# Side-chain substitutions in a minibinder against a Phascolarctobacterium alpha-E domain protein

The site on this alpha-E domain-containing protein from Phascolarctobacterium posed a problem of mixed chemistry. Acidic side chains, which are costly to strip of water, lay near hydrophobic ones, which favor burial, on a surface of helices and a loop. A helical minibinder of 65 residues had to accommodate both.

Target sequence: MGIISLEKSNHLYWLGRYSERAFTTIRTFMDAYDTMLDQDPNAYKHICEKLHIPDVYGSKEVFIVNYLFDETDPNSIYRNLSRACDNASVMRDMISSTALGYVQLALDVMEDAKKETFCLLHLQQVLDDLYAFWGCIDDYVESSACRNIMKTGRYIERLDLYIRLDYDKKAMELAYERMAYRLQRSRAAYNEDNFKIVSDAINDKKGGNLSFILPNLNNIFKD

Starting binder sequence: MLDKKLEKDLKEALKLLKKYASKALARDFERKFEKAKKEGDQKAGEDLYESYYPYAMKKKKEKEN

Backbone model:
């Protein structure tokens, strides 16, 4: 099996990144939803602060609509799913039409939610479609390098988000271990200095906020 | 005011969601059910049932298998 081109590797990596970004930000939104509606109408501002996105919404009602559905907002869940779908379409030959189909179904659910009365079940269906997507990657993608490039993107994004969202240390360590495992098996060249900086910070017992390594983490695979 | 059969069906769906689905989904259903009942919105109640009941039954089947 030959080396996957830089262009194809970039598409596969970002398919993994955008799929995981959509997945984890949906779960973050769903976890905060009852609090926003029932208790603290400003709870969405905490999400904006942690994710380092501008709070341009003005109210929870605008946040619920725009953060989910505004295709012009690079931070919206819809936009991130759409970008995942774009990369999956370009890579159809390598990932299978079945895998592409599940990302398309996830985006279609968001379109339905936008046109209908939104309910939280729409988001659960998107999560289920993304699980099915990864199941198809495991079952139908013969190239180990292809699978592991996508999973490298998945777990770099997961670790990035877990750091931003202040997940506990054990969750960060697991995301790191999964990322390291997949990176090694991707057979792709990567920035070893950035990887070491991230590795050292995750394994350091002193704790504290790890946001300072986000630039290093986000530049492991690139280059 | 909702049709009494629909209200009974919505109460049953809520019970299933509380038992077999996540707290967030059950609360979202409950919130929408309360609104439909308060407003007498028969269409909203029917749509709510059509969306959530199949999911609740799916989760029940998964846990019992």
């Amino acid at each position: 099996m030959g080396i996957i081109s830089l262009e194809k590797s970039n598409h596969l990596y970002w398919l993994g990144r955008y799929s995981e970004r959509a997945f984890t930000t949906i779960r973050t939104f769903m976890d905060a939803y009852d609090t926003m509606l029932d208790q603290d109408p400003n709870a969405y501002k905490h999400i904006c602060e942690k994710l380092h996105i501008p709070d341009v919404y003005g109210s929870k009602e605008v946040f619920i609509v725009n953060y989910l559905f505004d295709e012009t907002d690079p931070n919206s869940i819809y936009r991130n799913l759409s970008r995942a779908c774009d990369n999956a379409s370009v890579m159809r030959d390598m990932i299978s039409s079945t895998a592409l189909g599940y990302v398309q179904l996830a985006l279609d659910v968001m379109e339905d939610a936008k046109k209908e009365t939104f309910c939280l079940l729409h988001l659960q269906q998107v999560l289920d479609d993304l699980y099915a997507f990864w199941g198809c990657i495991d079952d139908y993608v013969e190239s180990s390098a292809c699978r592991n490039i996508m999973k490298t993107g998945r777990y770099i994004e997961r670790l990035d988000l877990y750091i931003r969202l202040d997940y506990d240390k054990k969750a960060m360590e697991l995301a790191y271990e999964r990322m390291a495992y997949r990176l090694q098996r991707s057979r792709a060249a990567y920035n070893e200095d950035n990887f070491k900086i991230v590795s050292d910070a995750i394994n350091d017992k002193k704790g504290g906020n790890l946001s300072f390594i986000l630039p290093n983490l986000n530049n492991i695979f690139k280059d | 005011m909702l049709d009494k059969k629909l209200e009974k069906d919505l109460k049953e769906a809520l019970k299933l969601l509380k038992k077999y689905a996540s707290k967030a989904l059950a609360r979202d259903f409950e919130r929408k059910f309360e609104k439909a009942k308060k407003e007498g919105d028969q269409k909203a109640g029917e749509d709510l049932y059509e969306s959530y009941y199949p999911y609740a039954m799916k989760k029940k089947k998964e846990k019992e298998n």

All structures and effects were computed, and none was measured by experiment. Each mutant was built on the running best and compared with it.

## A24H+R31K

Against the running best, still the starting design, A24H+R31K was predicted to give a poorer binder. In the binder's second helix, Ala24 had grazed target Asp34 and Leu120, while Arg31 had formed salt bridges with target Asp34 and Asp38 and leaned on Leu37. The mutant had no reliably modelled pose, and neither substitution could be blamed alone.

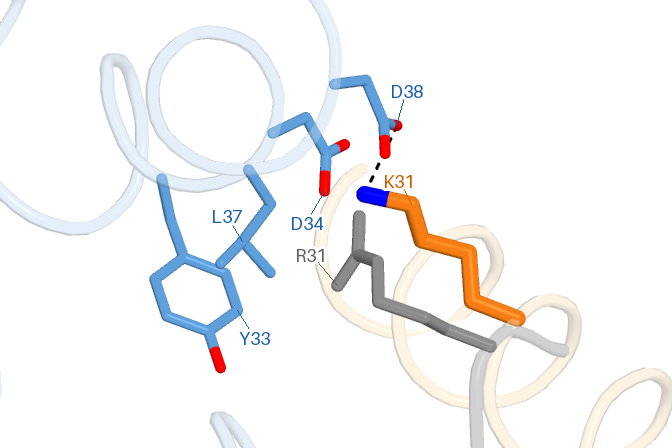
R31K near target Tyr33, Asp34, Leu37 and Asp38, with the old side chain gray, the new one orange and target residues blue. Dashes in these pictures mark polar contacts in a single prediction; the description keeps to bonds found in a majority of the models.

## A24Q+A44F

A24Q+A44F yielded a binder predicted to grip the target more firmly than the running best. Gln24 packed against target Met30 and Asp31 and hydrogen-bonded to the latter. In the third helix, Phe44 reached target Phe118, where alanine had made no steady contact. The pose shifted, costing binder Arg27 its salt bridge to target Asp38. Either larger side chain might explain the gain, and both were carried forward.

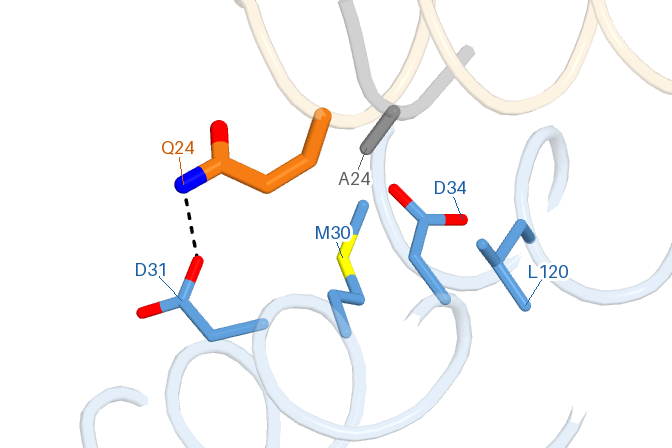
A24Q beside target Met30, Asp31, Asp34 and Leu120.

## D47K

Predicted binding under D47K was impaired. Aspartate and lysine at this third-helix position both lay against target Phe118, so the contacts did not explain the decline.

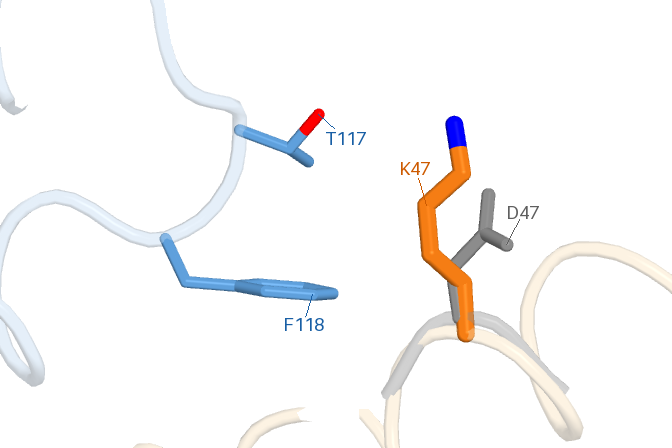
D47K beside target Thr117 and Phe118.

## Y55Q

Against the running best, Y55Q was predicted to leave a poorer binder. Tyr55, in the third helix, had covered target Leu121, Gln124, Gln125 and Asp128. Glutamine retained the Leu121 contact and a hydrogen bond to Asp128 but gave up the remaining packing. The ring's breadth probably mattered, since new salt bridges elsewhere did not compensate.

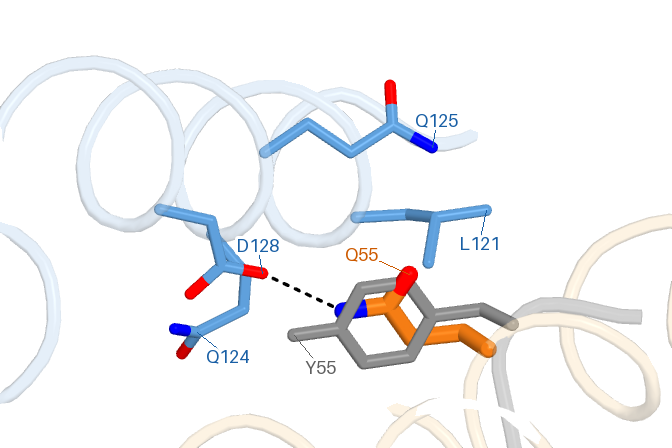
Y55Q with target Leu121, Gln124, Gln125 and Asp128.

## Q24M

Q24M yielded a binder expected to hold the target less firmly than the running best. Methionine packed on target Met30 and Leu120, but could not donate glutamine's hydrogen bond to target Asp31. A polar tip seemed useful here, although other contacts also rearranged.

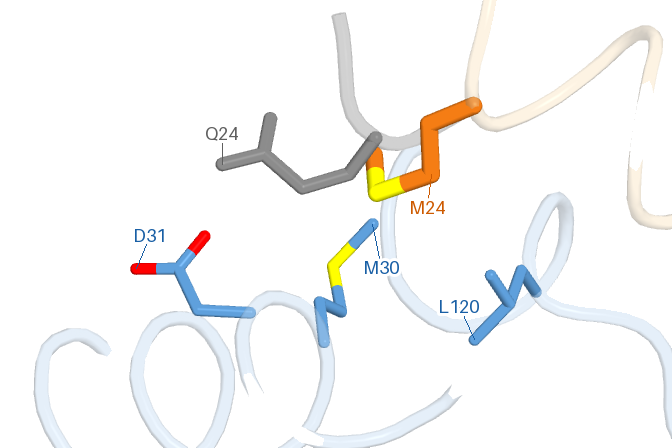
Q24M among target Met30, Asp31 and Leu120.

## R31Y

Modelled binding under R31Y was severely impaired, and no dependable pose emerged. Binder Arg31 had paired with target Asp34 and Asp38 while lying along Tyr33 and Leu37. A rigid, neutral ring presumably could not replace a flexible cation spanning two carboxylates.

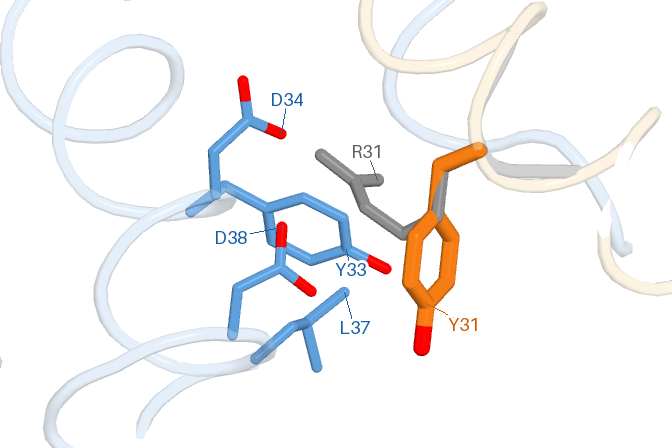
R31Y laid onto the earlier design's pose, near target Tyr33, Asp34, Leu37 and Asp38.

## D28S

Against the running best, D28S was predicted to give a weaker binder. Both side chains at this second-helix position touched target Leu120. Serine offers less reach and no charge, but no lost contact accounted for the result.

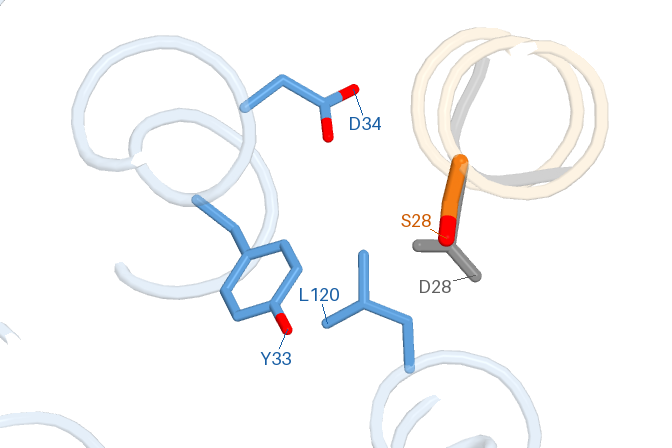
D28S near target Tyr33, Asp34 and Leu120.

## L48I

L48I yielded a binder computed to grip more firmly than the running best, and it was kept. Leu48, in the third helix, had rested on target Phe118, whereas isoleucine made no steady target contact. Meanwhile binder Gln24 traded some packing for a hydrogen bond to the backbone of target Met30, and binder Leu25 gained target Leu120. The benefit may have been indirect, with the branched side chain adjusting how the helices sat.

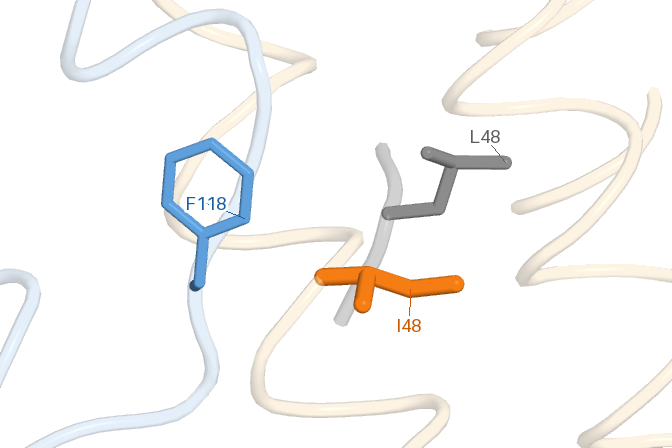
L48I next to target Phe118.

## K43E

Predicted binding under K43E was greatly impaired, leaving no trustworthy pose. Lys43, in the third helix, had made no steady target contact, so contacts offered no explanation. Added negative charge might have been unfavorable toward an acidic site, or might have disturbed the binder itself.

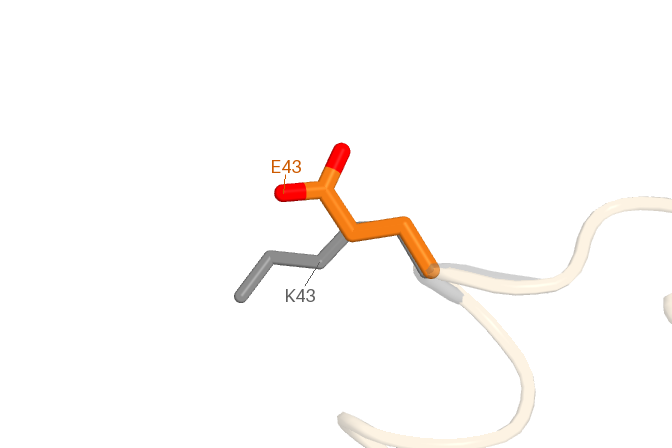
K43E laid onto the earlier design's pose, with no target residue close enough to be drawn.

## K32L

Against the running best, K32L was predicted to leave a far poorer binder, which could not be placed with confidence. From the second helix, Lys32 had packed on target Cys119 and hydrogen-bonded to the Phe118 backbone. Leucine is shorter and has no side-chain donor, so it probably could not secure this loop.

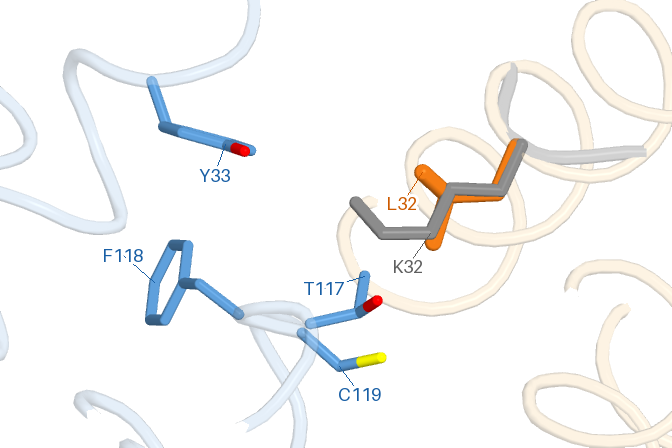
K32L laid onto the earlier design's pose, near target Tyr33, Thr117, Phe118 and Cys119.

## N65R

N65R yielded a binder predicted to hold on more firmly than the running best, and it was retained. Neither residue at the binder's C-terminus touched the target steadily. Long-range attraction to the acidic surface was a possible cause, but the contacts supplied no evidence.

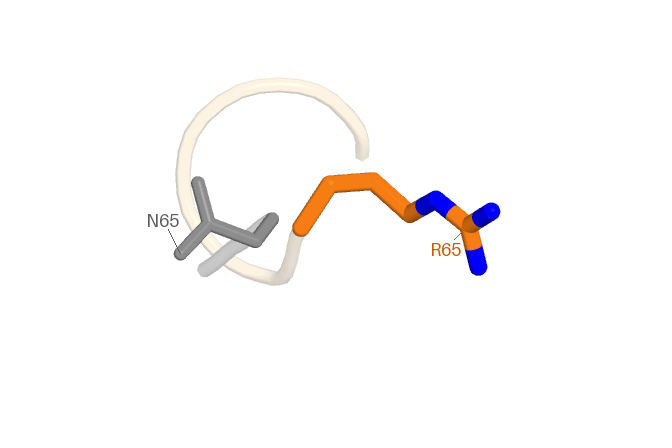
N65R, with no target residue close enough to be drawn.

## D28I+F44S

Computed binding under D28I+F44S was severely impaired, with no credible pose. Binder Asp28 had packed on target Leu120 and hydrogen-bonded to its backbone, and binder Phe44 had by then settled on target Thr117. The mutant removed a polar group and an aromatic surface together, so their effects could not be separated.

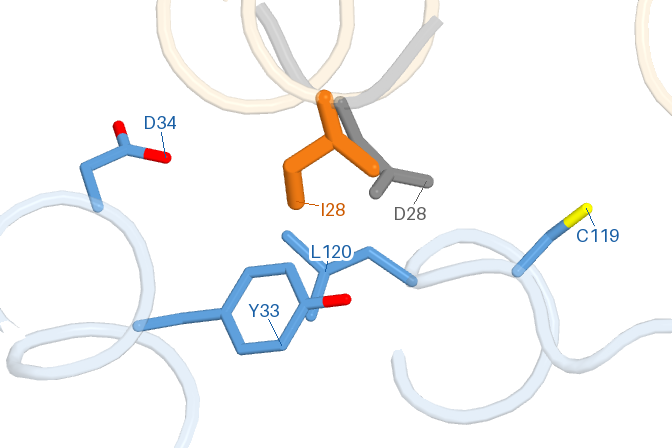
D28I laid onto the earlier design's pose, near target Tyr33, Asp34, Cys119 and Leu120.

## R31H

Against the running best, R31H was predicted to give a much weaker binder. Histidine made a hydrogen bond to target Asp38 in place of arginine's salt bridges to Asp34 and Asp38 and its packing on Leu37. Short and mostly neutral, it apparently could not serve both acids, and a new bridge from binder Arg27 to target Asp34 did not make up the loss.

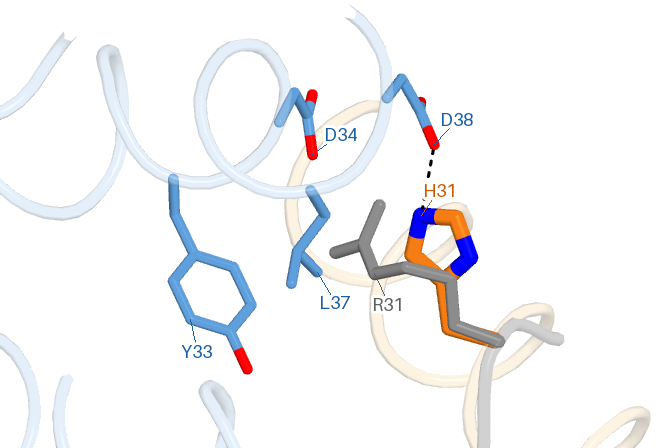
R31H facing target Tyr33, Asp34, Leu37 and Asp38.

## S51T

S51T yielded a binder expected to grip more firmly than the running best, and it was carried forward. Ser51, in the third helix, had only brushed target Cys119 and Leu121. Threonine packed against Cys119, its extra methyl group plausibly filling a small gap. Binder Lys32 also gained a hydrogen bond to target Tyr33, although binder Asp47 came close to the like-charged target Glu116.

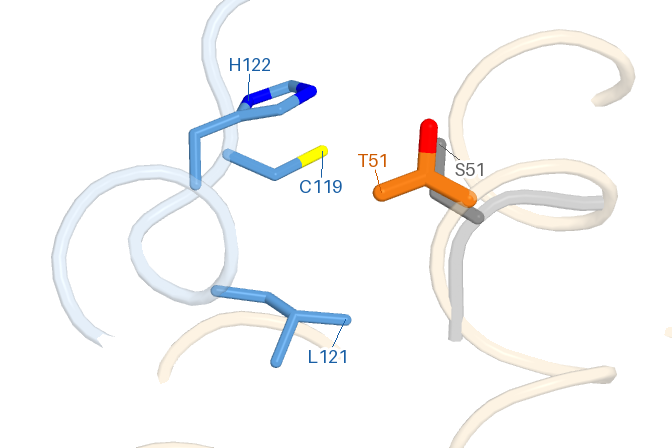
S51T beside target Cys119, Leu121 and His122.

## Q24A+D47E

Predicted binding under Q24A+D47E was greatly impaired. Ala24 touched target Met30 but lacked glutamine's hydrogen bond to that backbone and its contact with target Leu120. Glu47 lay on target Phe118, whereas aspartate had hydrogen-bonded to Thr117. The pose shifted, and binder Asp28 lost its hydrogen bonds to target Tyr33 and the Leu120 backbone. These combined losses probably mattered, but neither substitution was tested alone.

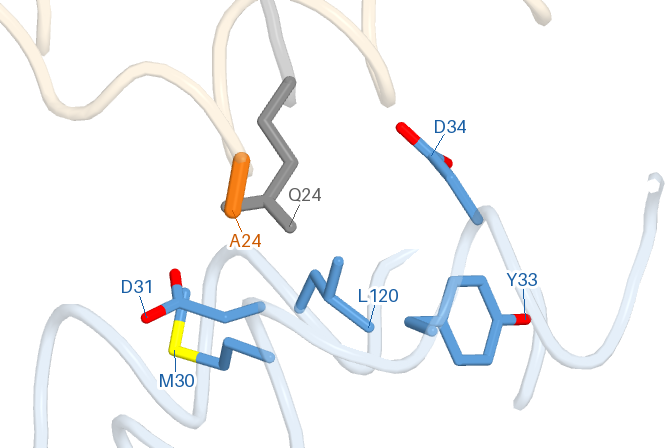
Q24A near target Met30, Asp31, Tyr33, Asp34 and Leu120.

## R27E

Against the running best, R27E was predicted to leave a far poorer binder, without a reliable pose. Arg27, in the second helix, had formed a salt bridge with target Asp38. Glutamate likely turned that attraction into repulsion.

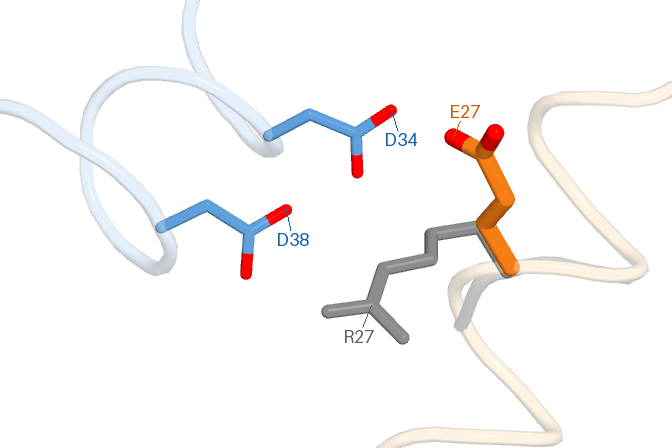
R27E laid onto the earlier design's pose, near target Asp34 and Asp38.

## D47K+K58A

D47K+K58A yielded a binder predicted to grip about as firmly as the running best, which stayed in place. Lys47 only skimmed target Glu116 and Thr117, removing both the like-charge approach and the hydrogen bond. Position 58, in the third helix, made no steady contact before or after. The effects may have cancelled, but the second substitution and the changed background obscured why D47K alone had fared worse earlier.

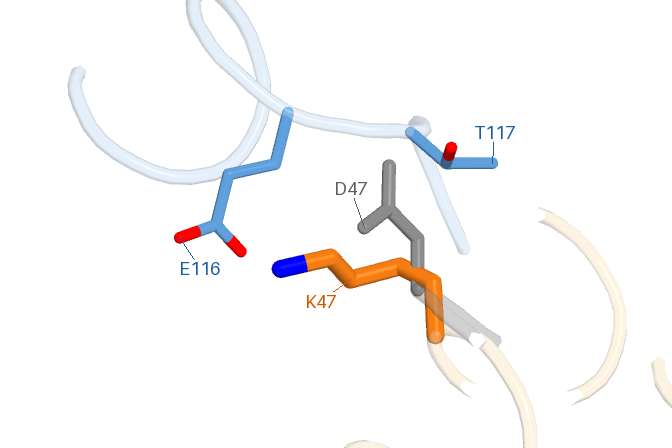
D47K beside target Glu116 and Thr117.

## R31Q+I48F

Modelled binding under R31Q+I48F was severely impaired. Gln31 hydrogen-bonded to target Asp38 but made neither salt bridge. Phe48 scarcely reached target Cys119, on which isoleucine had come to pack. The result agreed with the other replacements of binder Arg31, although the bulky ring at 48 may have contributed.

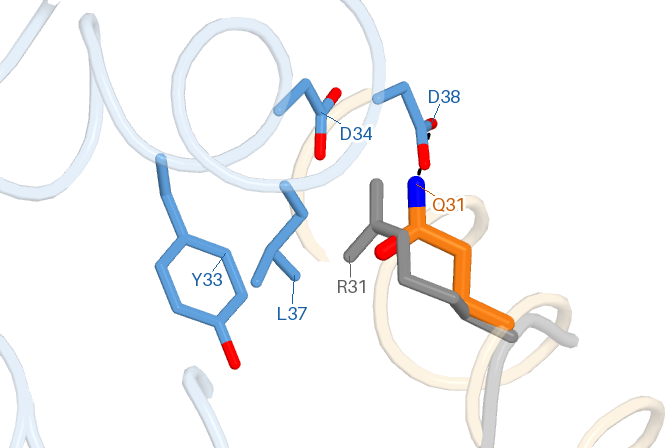
R31Q facing target Tyr33, Asp34, Leu37 and Asp38.

## The final design

The best design overall carried A24Q+A44F+L48I+S51T+N65R. It was predicted to bind far better than the start, with a confidently modelled interface.

Final binder sequence: MLDKKLEKDLKEALKLLKKYASKQLARDFERKFEKAKKEGDQKFGEDIYETYYPYAMKKKKEKER

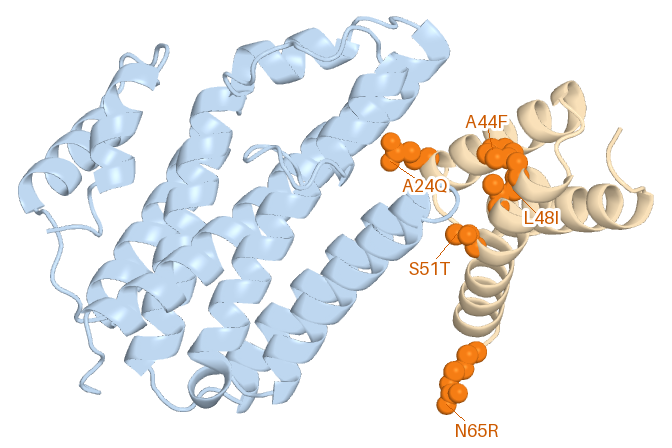
The final complex, with the target pale blue, the binder pale orange and side chains that differ from the start as orange spheres.

## What this target wants

The predictions favored long cations facing target Asp34 and Asp38, with binder Arg31 bridging both and Arg27 engaging Asp38. Nearby they favored side chains that both pack and hydrogen-bond: binder Gln24 at the target Met30 backbone, Asp28 at target Tyr33 and the Leu120 backbone, and Lys32 at target Tyr33 and Cys119.

Around the target's loop and the adjoining helix, they favored closely fitted packing. Binder Ile48 and Thr51 met target Cys119, and the broad ring of Tyr55 covered target Leu121. Binder Leu25 and Tyr52 also packed there, though neither was varied. Binder Phe44 lay on target Thr117, but its contribution was never isolated. Aspartate at binder position 47 was not bettered, and Arg65 helped without any steady contact.

The predictions argued against neutral replacements for binder Arg31, glutamate at 27 or 43, purely hydrophobic side chains at 24 or 32, and trimming Asp28 to serine or Tyr55 to glutamine.